Researcher: One arginine stands out at this site, reaching from a target helix into a ring of binder side chains. The target is an ArpU family phage transcriptional regulator from Kurthia, possibly just one domain of it.

Target sequence: MSKTKSITSECILAAMHDYNIVIRQIEKIRAELDEAHAGTAQYGLQASMPKASGKSDVLFSEYLRRERMHKTLDRMKEKVTIIQMFCDDVAYDRLSFKDKLILEYTLIGMTQKEIGEKEEIELKQSAVCKRQCKIATSIVKFHEHHIKEMNIS

Starting minibinder sequence: MTEAARELDRFLDRAADPETGRRATAADVREAERLAERVRENPGPGSARYILKYPRMVLDYLSQ

A model of the two together, with the target as the first chain:
């Protein structure tokens, strides 16, 4: 079993950069699921009308698509949840004010250049990148500590 | 801190409240999405409500 190798600082750094994109994809999945519910209700109305072949294939295919969406959503939730838990923890409070802002702007989807141009930051892109890497390392250490605490028997 | 972040924060507190058990509706999620876009367009100190609370509401809605 290779479960201990699933979370690295590189993985968290990527999740930090992708956080806004992941939230956008979750919003898209939400919209698609809401649309499918409306379509399912329409199919229900048609099922009470004259017989039409092929409806069970459409409903089953839609069921499989929704099931895949939920699995994709579960994977996306894991990454988002780790970052959210860190931001709720005292470990986040220990970040410097500047590092807190860098994390906030990263999660909103701001580029490293744009972050560095903020009045409160004023860093070159490379320095922003280095701080983002340090923040990612802090999140990994938090996550590893959290996992150890959950291993209570 | 920003007006957009305040507006979103107030809306999120009204739309989904774990203490009262109120859950966000589809309309609430759409309105929160609109407000979250304004935070993203003008980010500043205190965007934490966009980072944490808004995505939690969407995920909670999807878990129903």
């Amino acid at each position: 079993m290779s479960k201990t190798k699933s979370i690295t600082s590189e993985c968290i750094l990527a999740a930090m950069h992708d956080y806004n994109i992941v939230i956008r994809q979750i919003e898209k999945i939400r919209a698609e699921l809401d649309e499918a519910h409306a379509g399912t209700a329409q199919y229900g109305l048609q099922a009470s009308m004259p017989k039409a072949s092929g409806k069970s294939d459409v409903l089953f295919s839609e069921y499989l698509r929704r099931e895949r969406m939920h699995k994709t959503l579960d994977r996306m939730k894991e990454k988002v949840t780790i970052i959210q838990m860190f931001c709720d923890d005292v470990a986040y409070d220990r970040l410097s004010f500047k590092d807190k802002l860098i994390l906030e702007y990263t999660l909103i989807g701001m580029t490293q250049k744009e972050i560095g141009e903020k009045e409160e930051i004023e860093l070159k892109q490379s320095a922003v990148c280095k701080r983002q890497c340090k923040i990612a390392t802090s999140i990994v250490k938090f996550h590893e500590h959290h996992i150890k605490e959950m291993n209570i028997s | 801190m920003t007006e957009a972040a305040r507006e979103l924060d107030r809306f999120l507190d009204r739309a989904a409240d774990p203490e009262t058990g109120r859950r966000a509706t589809a309309a609430d999620v759409r309105e929160a999405e609109r407000l979250a876009e304004r935070v993203r367009e003008n980010p500043g100190p205190g965007s934490a409500r966009y980072i944490l609370k808004y995505p939690r509401m969407v995920l909670d809605y999807l878990s129903q």

Modeller: That is the target's Arg30, on a helical surface mixing charged and greasy patches. The structures here are computed rather than measured, as is every verdict on whether a mutation helps, harms or leaves binding alone.

Researcher: Binder Tyr61, in helix 3, rests against target Arg30 and Asp34 and hydrogen-bonds to the latter. What does Tyr61→Val do?

Modeller: Predicted affinity decreases sharply, and no reliable complex emerges. Valine has neither the ring nor the hydroxyl, so it probably cannot cover the arginine or reach the aspartate.

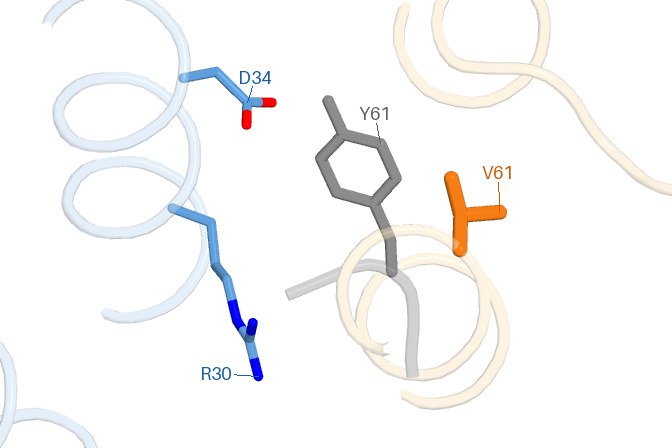
Tyr61→Val beside target Arg30 and Asp34, with the old side chain gray, the new one orange and target residues blue. Each close-up shows one of several predicted models, with close polar atoms joined by dashes; the discussion ignores those that don't recur across predictions.

Researcher: In helix 2, Glu33 forms a salt bridge with target Arg30 but sits against the like-charged Glu27. How about Glu33→Arg?

Modeller: Predicted affinity decreases, with the binder's placement uncertain. Any attraction to Glu27 seems outweighed by turning the Arg30 bridge into a repulsion.

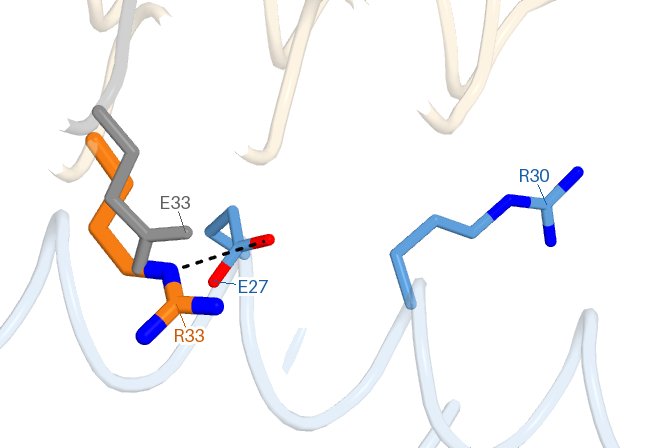
Glu33→Arg near target Glu27 and Arg30.

Researcher: Next is Glu37→Leu/Ile51→Glu. Glu37 pairs with target Arg24, near Glu27. Ile51 nestles against target Tyr19, Glu104 and Leu107, its backbone hydrogen-bonding to Tyr19.

Modeller: The variant shows a large decrease in predicted affinity and no dependable pose. It removes a salt bridge and puts an acid in a greasy patch beside Glu104; either could be responsible.

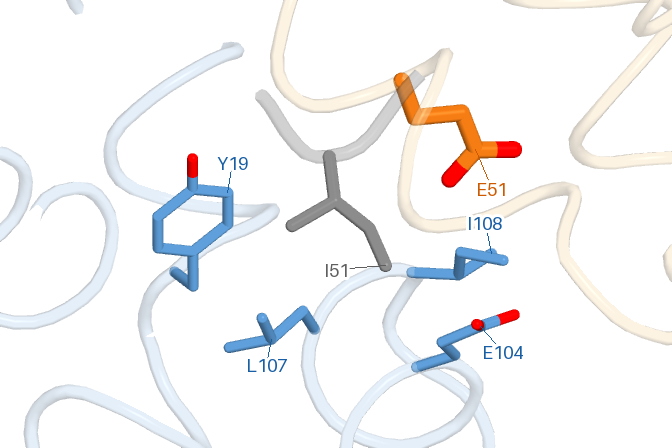
Ile51→Glu, overlaid on the template's pose, with target Tyr19, Glu104, Leu107 and Ile108.

Researcher: And Tyr61→Lys, replacing the ring that lies on target Arg30 and Asp34?

Modeller: Predicted affinity decreases steeply, again without a trustworthy pose. Lysine could pair with Asp34, but would bring positive charge beside Arg30. Together with valine, it suggests that the tyrosine's flat ring and hydroxyl are hard to replace.

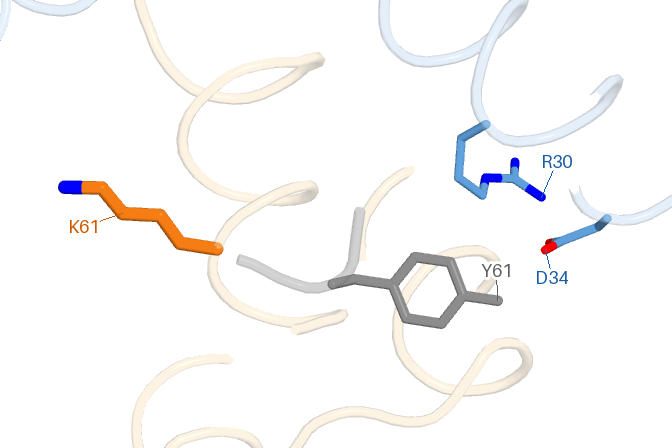
Tyr61→Lys, overlaid on the template's pose, with target Arg30 and Asp34.

Researcher: Gly44, in the loop before helix 3, only grazes target Glu104 and Tyr105. What happens with Gly44→Glu?

Modeller: There is a large decrease in predicted affinity, and the complex is left undefined. The loop may need glycine's backbone freedom, and an acid near Glu104 could add repulsion.

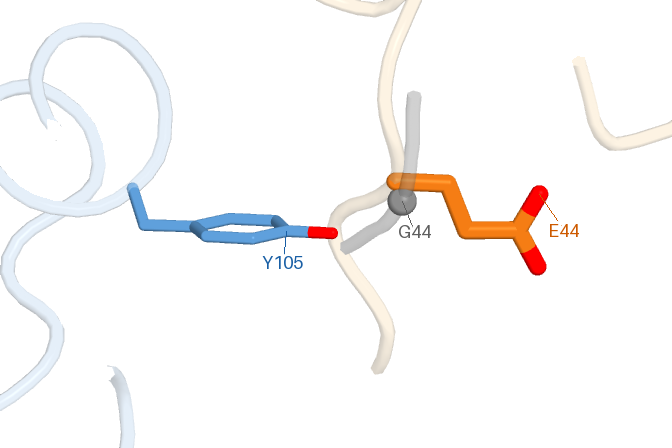
Gly44→Glu, overlaid on the template's pose, with target Tyr105.

Researcher: Val29→Pro/Glu33→His changes both the valine leaning on target Arg30 and the glutamate bridging to it.

Modeller: Predicted affinity decreases greatly, with no convincing arrangement. Proline may distort helix 2, and histidine cannot supply the negative charge, but their effects are not separable.

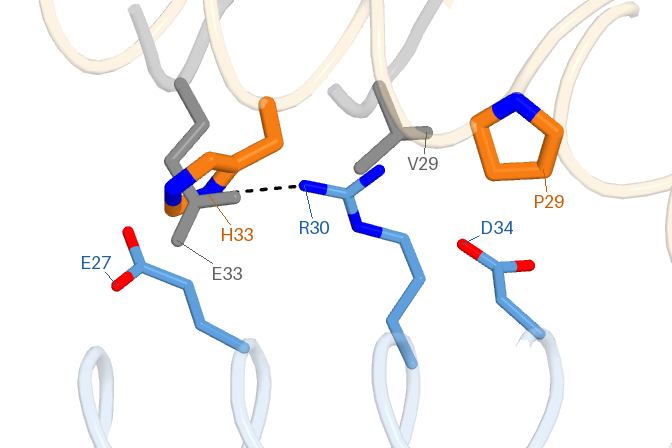
Val29→Pro/Glu33→His with target Glu27, Arg30 and Asp34.

Researcher: What about Ser47→Ala/Leu59→Phe in helix 3? Ser47 brushes target Glu104, while Leu59 contacts Ile26 and Lys77.

Modeller: Predicted affinity holds about steady, so the template stays. Ala47 remains marginal, and Phe59 keeps the leucine's partners while adding target Val80. There seems to be room for a ring, but no clear reward.

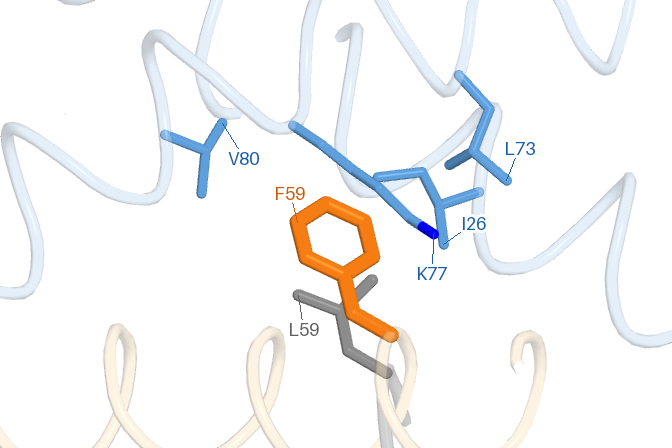
Leu59→Phe among target Ile26, Leu73, Lys77 and Val80.

Researcher: Pro55 sits within helix 3, against target Tyr19 and Ile23. How does Pro55→Leu fare?

Modeller: Predicted affinity increases, and this becomes the template. Leu55 touches the same residues, but the binder shifts: Pro45 meets target Phe97, Leu52 meets Ile83, and Arg49 pairs with Asp88, while Glu37 loses Arg24. Leucine plausibly fills the greasy patch better and allows a more regular helix.

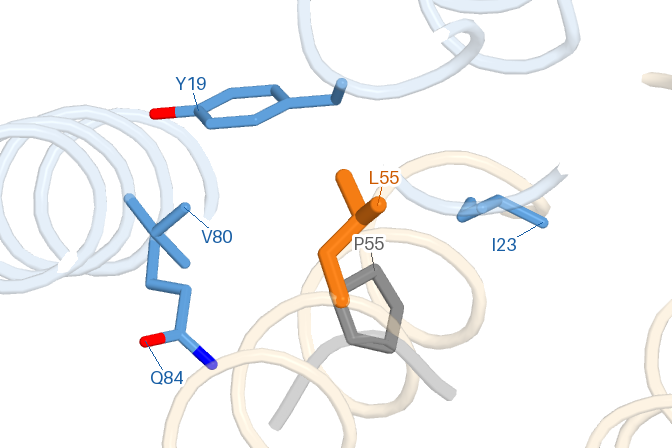
Pro55→Leu with target Tyr19, Ile23, Val80 and Gln84.

Researcher: Now Val58→Ile/Leu59→Tyr. In this template, Val58 lies on target Ile26, and Leu59 on Met76 and Lys77.

Modeller: A large decrease in predicted affinity follows. Ile58 moves to target Arg30, Tyr59 hydrogen-bonds to Asp74, and the shifted binder loses the bridge from Arg49 to Asp88. The added bulk may lever helix 3 out of place, which a new hydrogen bond does not repay.

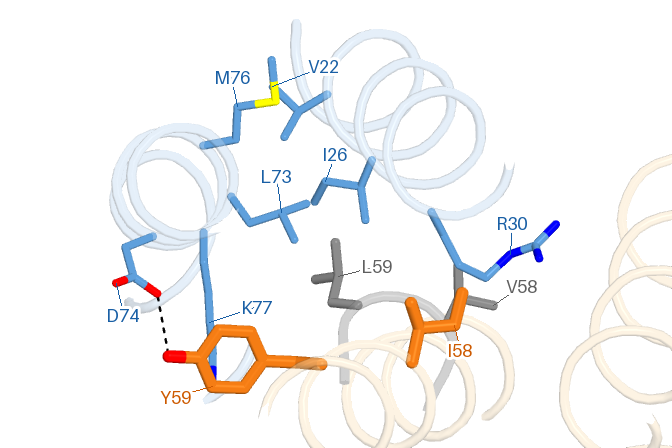
Val58→Ile/Leu59→Tyr with target Ile26, Arg30, Asp74, Met76 and Lys77.

Researcher: Lys53, in helix 3, hardly reaches target Gln84. Does Lys53→His matter?

Modeller: Predicted affinity decreases. His53 is just as peripheral, though Ile51 slips off target Leu107 and Ile108, and Val58 off Ile26. Its own contacts do not explain the result.

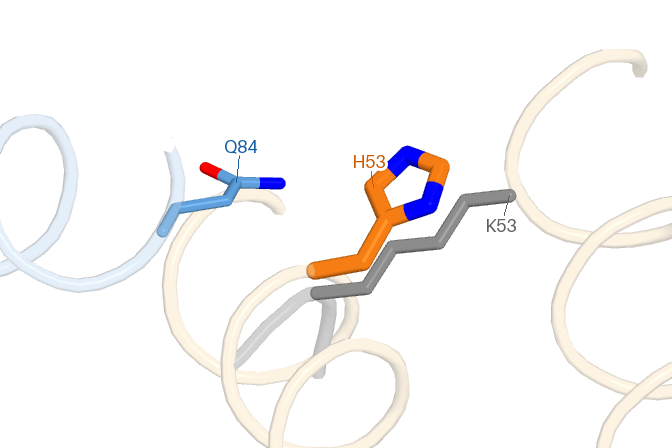
Lys53→His beside target Gln84.

Researcher: Then Arg30→Lys/Lys53→Ser? The binder's own Arg30 skims target Glu27, much as Lys53 skims Gln84.

Modeller: Predicted affinity is essentially unchanged, and neither mutation is kept. Lys30 has no lasting partner and Ser53 stays at the fringe, so the lysine at 53 seems dispensable despite the histidine result.

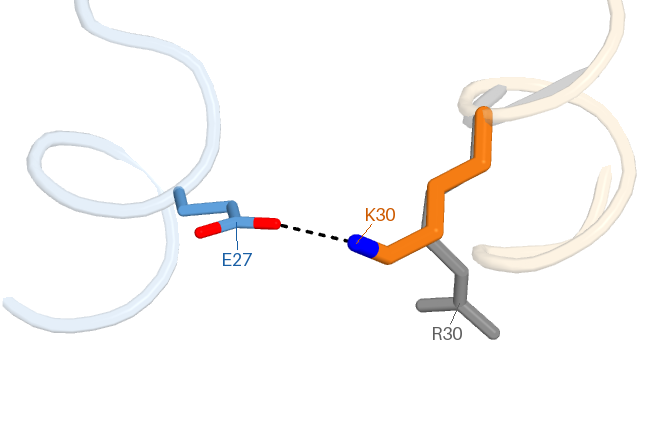
The binder's Arg30→Lys near target Glu27.

Researcher: Consider Gly46→Tyr/Leu55→Met. The loop's Gly46 makes a backbone hydrogen bond to target Glu104, and Leu55 covers Tyr19 and Ile23.

Modeller: This pair decreases predicted affinity. Tyr46 reaches target Phe97 and Met55 adds Ile108, but the pose shifts, and the bond from position 46 to Glu104 disappears, as does Arg49's salt bridge. The new packing may not make up for those losses.

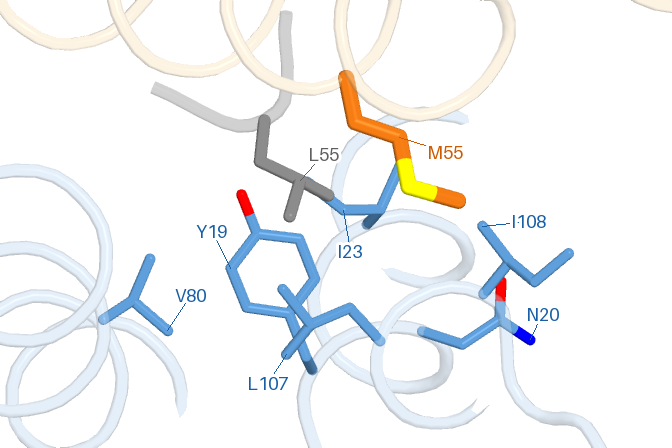
Leu55→Met with target Tyr19, Ile23, Val80 and Ile108.

Researcher: In Arg40→Lys/Ser63→Asn, the original Arg40 rests on target Ile108, while Ser63, at the end of helix 3, lightly touches His70, Leu73 and Lys77.

Modeller: Predicted affinity stays about level, and the template stands. Lys40 keeps Ile108, and Asn63 hydrogen-bonds to target His70 and Asp74. However, Leu55 loses Ile23 and Val58 loses Ile26, so gains and losses may cancel.

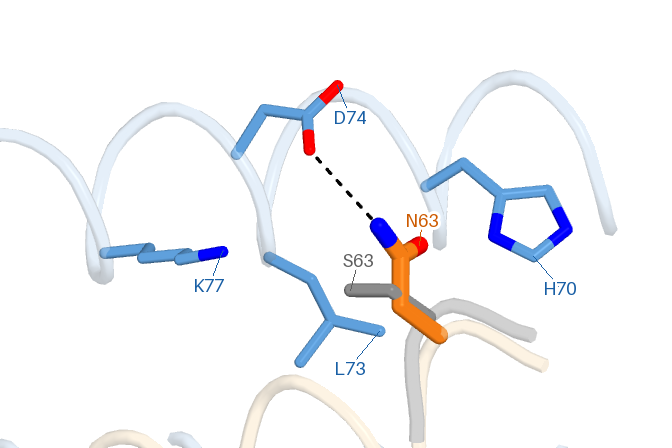
Ser63→Asn with target His70, Leu73, Asp74 and Lys77.

Researcher: Arg56 lies against target Val80 and hydrogen-bonds to Thr81. What comes of Arg56→Pro?

Modeller: The result is a decrease in predicted affinity. Pro56 only grazes target Lys77, and the binder moves, pulling Leu55 from Ile23 and Pro45 from Phe97. Besides giving up the arginine's contacts, proline probably strains helix 3.

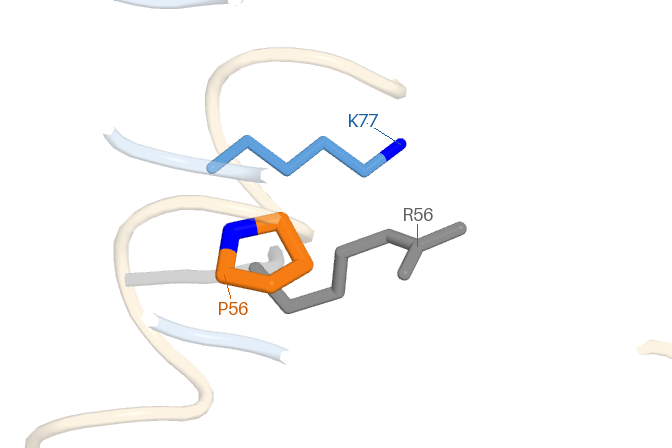
Arg56→Pro near target Lys77, with the old binder overlaid on the new pose.

Researcher: Next comes Val29→Ala/Leu52→Gly. Val29 now touches target Ile26, and Leu52 sits among Ile83, Gln84, Cys87 and Leu107.

Modeller: Predicted affinity increases greatly, making this the template. Ala29 meets target Arg30, while Gly52 scarcely touches Tyr19 and Gln84. The binder resettles, restoring Glu37's bridge to Arg24 and bringing Arg40 against that arginine, though Ile51 leaves Leu107 and Ile108. Removing bulk may let the helices seat better, but neither mutation can be credited alone.

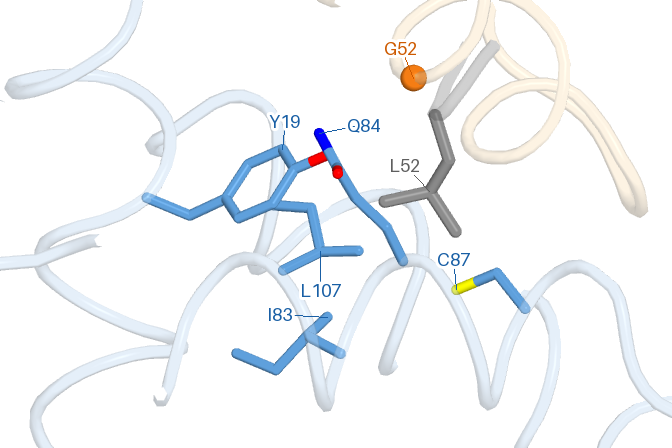
Leu52→Gly with target Tyr19, Ile83, Gln84, Cys87 and Leu107.

Researcher: What of Arg30→Lys/Val58→Pro? The binder's Arg30 just brushes the target's Arg30, on which Val58 now rests.

Modeller: Predicted affinity decreases sharply, and no credible pose remains. Lys30 is tolerated in an earlier pair, so proline disrupting helix 3 is the likelier cause.

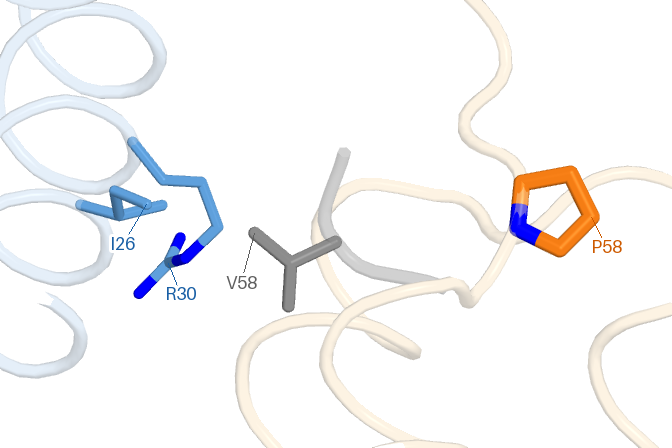
Val58→Pro, overlaid on the template's pose, with target Ile26 and Arg30.

Researcher: And Glu33→Asp/Arg40→Glu? Glu33 bridges to target Arg30; Arg40 now bridges to Glu27 and lies against Arg24 and Ile108.

Modeller: The decrease in predicted affinity is large. The binder adopts a different pose, with Asp33 pairing with target Arg65 and Arg68, and Glu40 with Arg75. Shortening one acid and reversing the other residue's charge probably spoils the match to the original site.

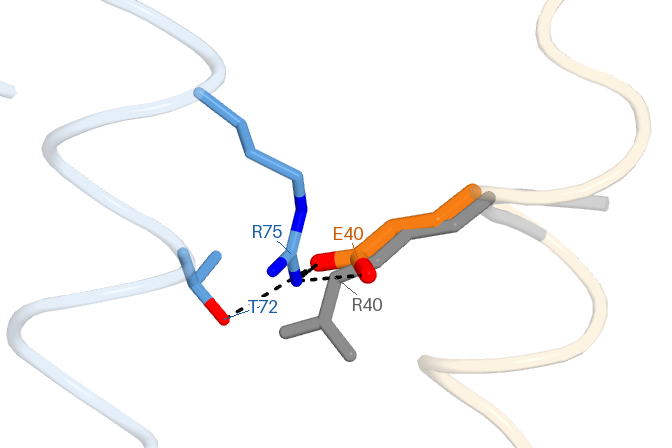
Arg40→Glu near target Thr72 and Arg75, with the old binder overlaid on the new pose.

Researcher: Ala29→Val/Val58→Ile enlarges two residues that both touch target Arg30. What is the effect?

Modeller: Predicted affinity barely moves, so the template is retained. Both still contact Arg30, and Ile58 adds Ile26. This hints that Gly52 matters more than Ala29 in the earlier gain, and Tyr59 more than Ile58 in the earlier loss, though neither is isolated.

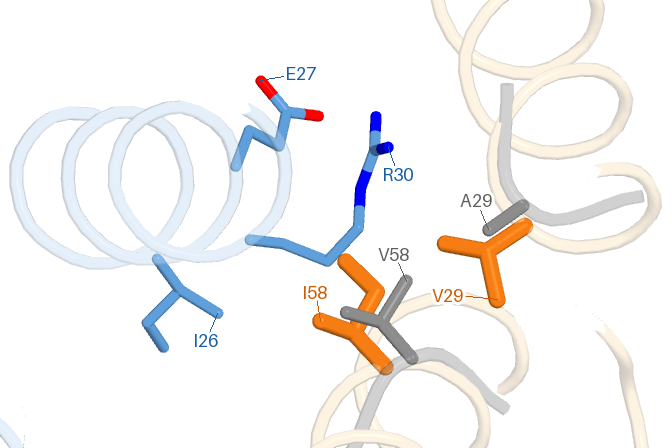
Ala29→Val/Val58→Ile with target Ile26, Glu27 and Arg30.

Researcher: In Glu37→Ala/Tyr54→Phe, the glutamate being replaced pairs with target Arg24, and the tyrosine leans on Glu27 and hydrogen-bonds to it.

Modeller: Predicted affinity decreases substantially. Ala37 has no steady partner, and Phe54 still touches Glu27 but lacks the hydroxyl to bond with it. The two lost polar links are the likely cause, in unknown proportions.

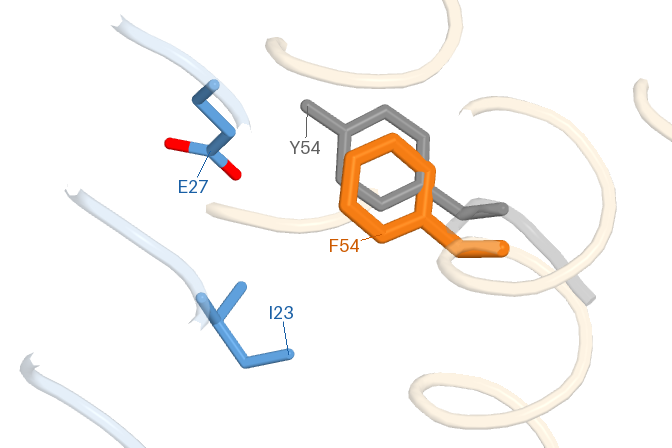
Tyr54→Phe beside target Ile23 and Glu27.

Researcher: Which design comes out best overall?

Modeller: The one carrying Val29→Ala/Leu52→Gly/Pro55→Leu. Its predicted affinity is far above the starting design's, and its interface is modelled with confidence.

Final sequence: MTEAARELDRFLDRAADPETGRRATAADAREAERLAERVRENPGPGSARYIGKYLRMVLDYLSQ

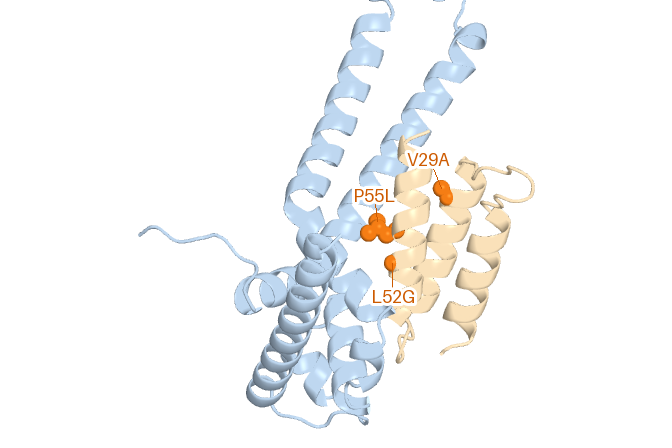
The final complex, with the target pale blue, the binder pale orange and side chains that differ from the start as orange spheres.

Researcher: So what does this target want from a binder?

Modeller: The predictions favor polar partners matched to its charged helix: binder Glu33 for target Arg30, Tyr61 across Arg30 and Asp34, Glu37 for Arg24, and Tyr54 and Arg40 for Glu27. Tyr61 and Glu33 have the most direct support, since the others change only in pairs.

Alongside these, they favor moderate hydrophobic side chains on helix 3: Leu55 on target Ile23 and Ile26, Leu59 on Ile26 and Leu73, and Val58 and Leu62 on Arg30. Position 52 seems best kept tiny. The binder's loop appears to need its glycines, with Pro43 and Pro45 covering target Tyr105, Ile108, Phe97 and Leu101, and the backbone of residues 46 to 48 hydrogen-bonding to Glu104.

They disfavor prolines in the contacting helices, acids near target Glu104, and positive charge at binder positions 33 and 61. Extra contacts alone are no guide, because what appears to count is how the whole binder seats.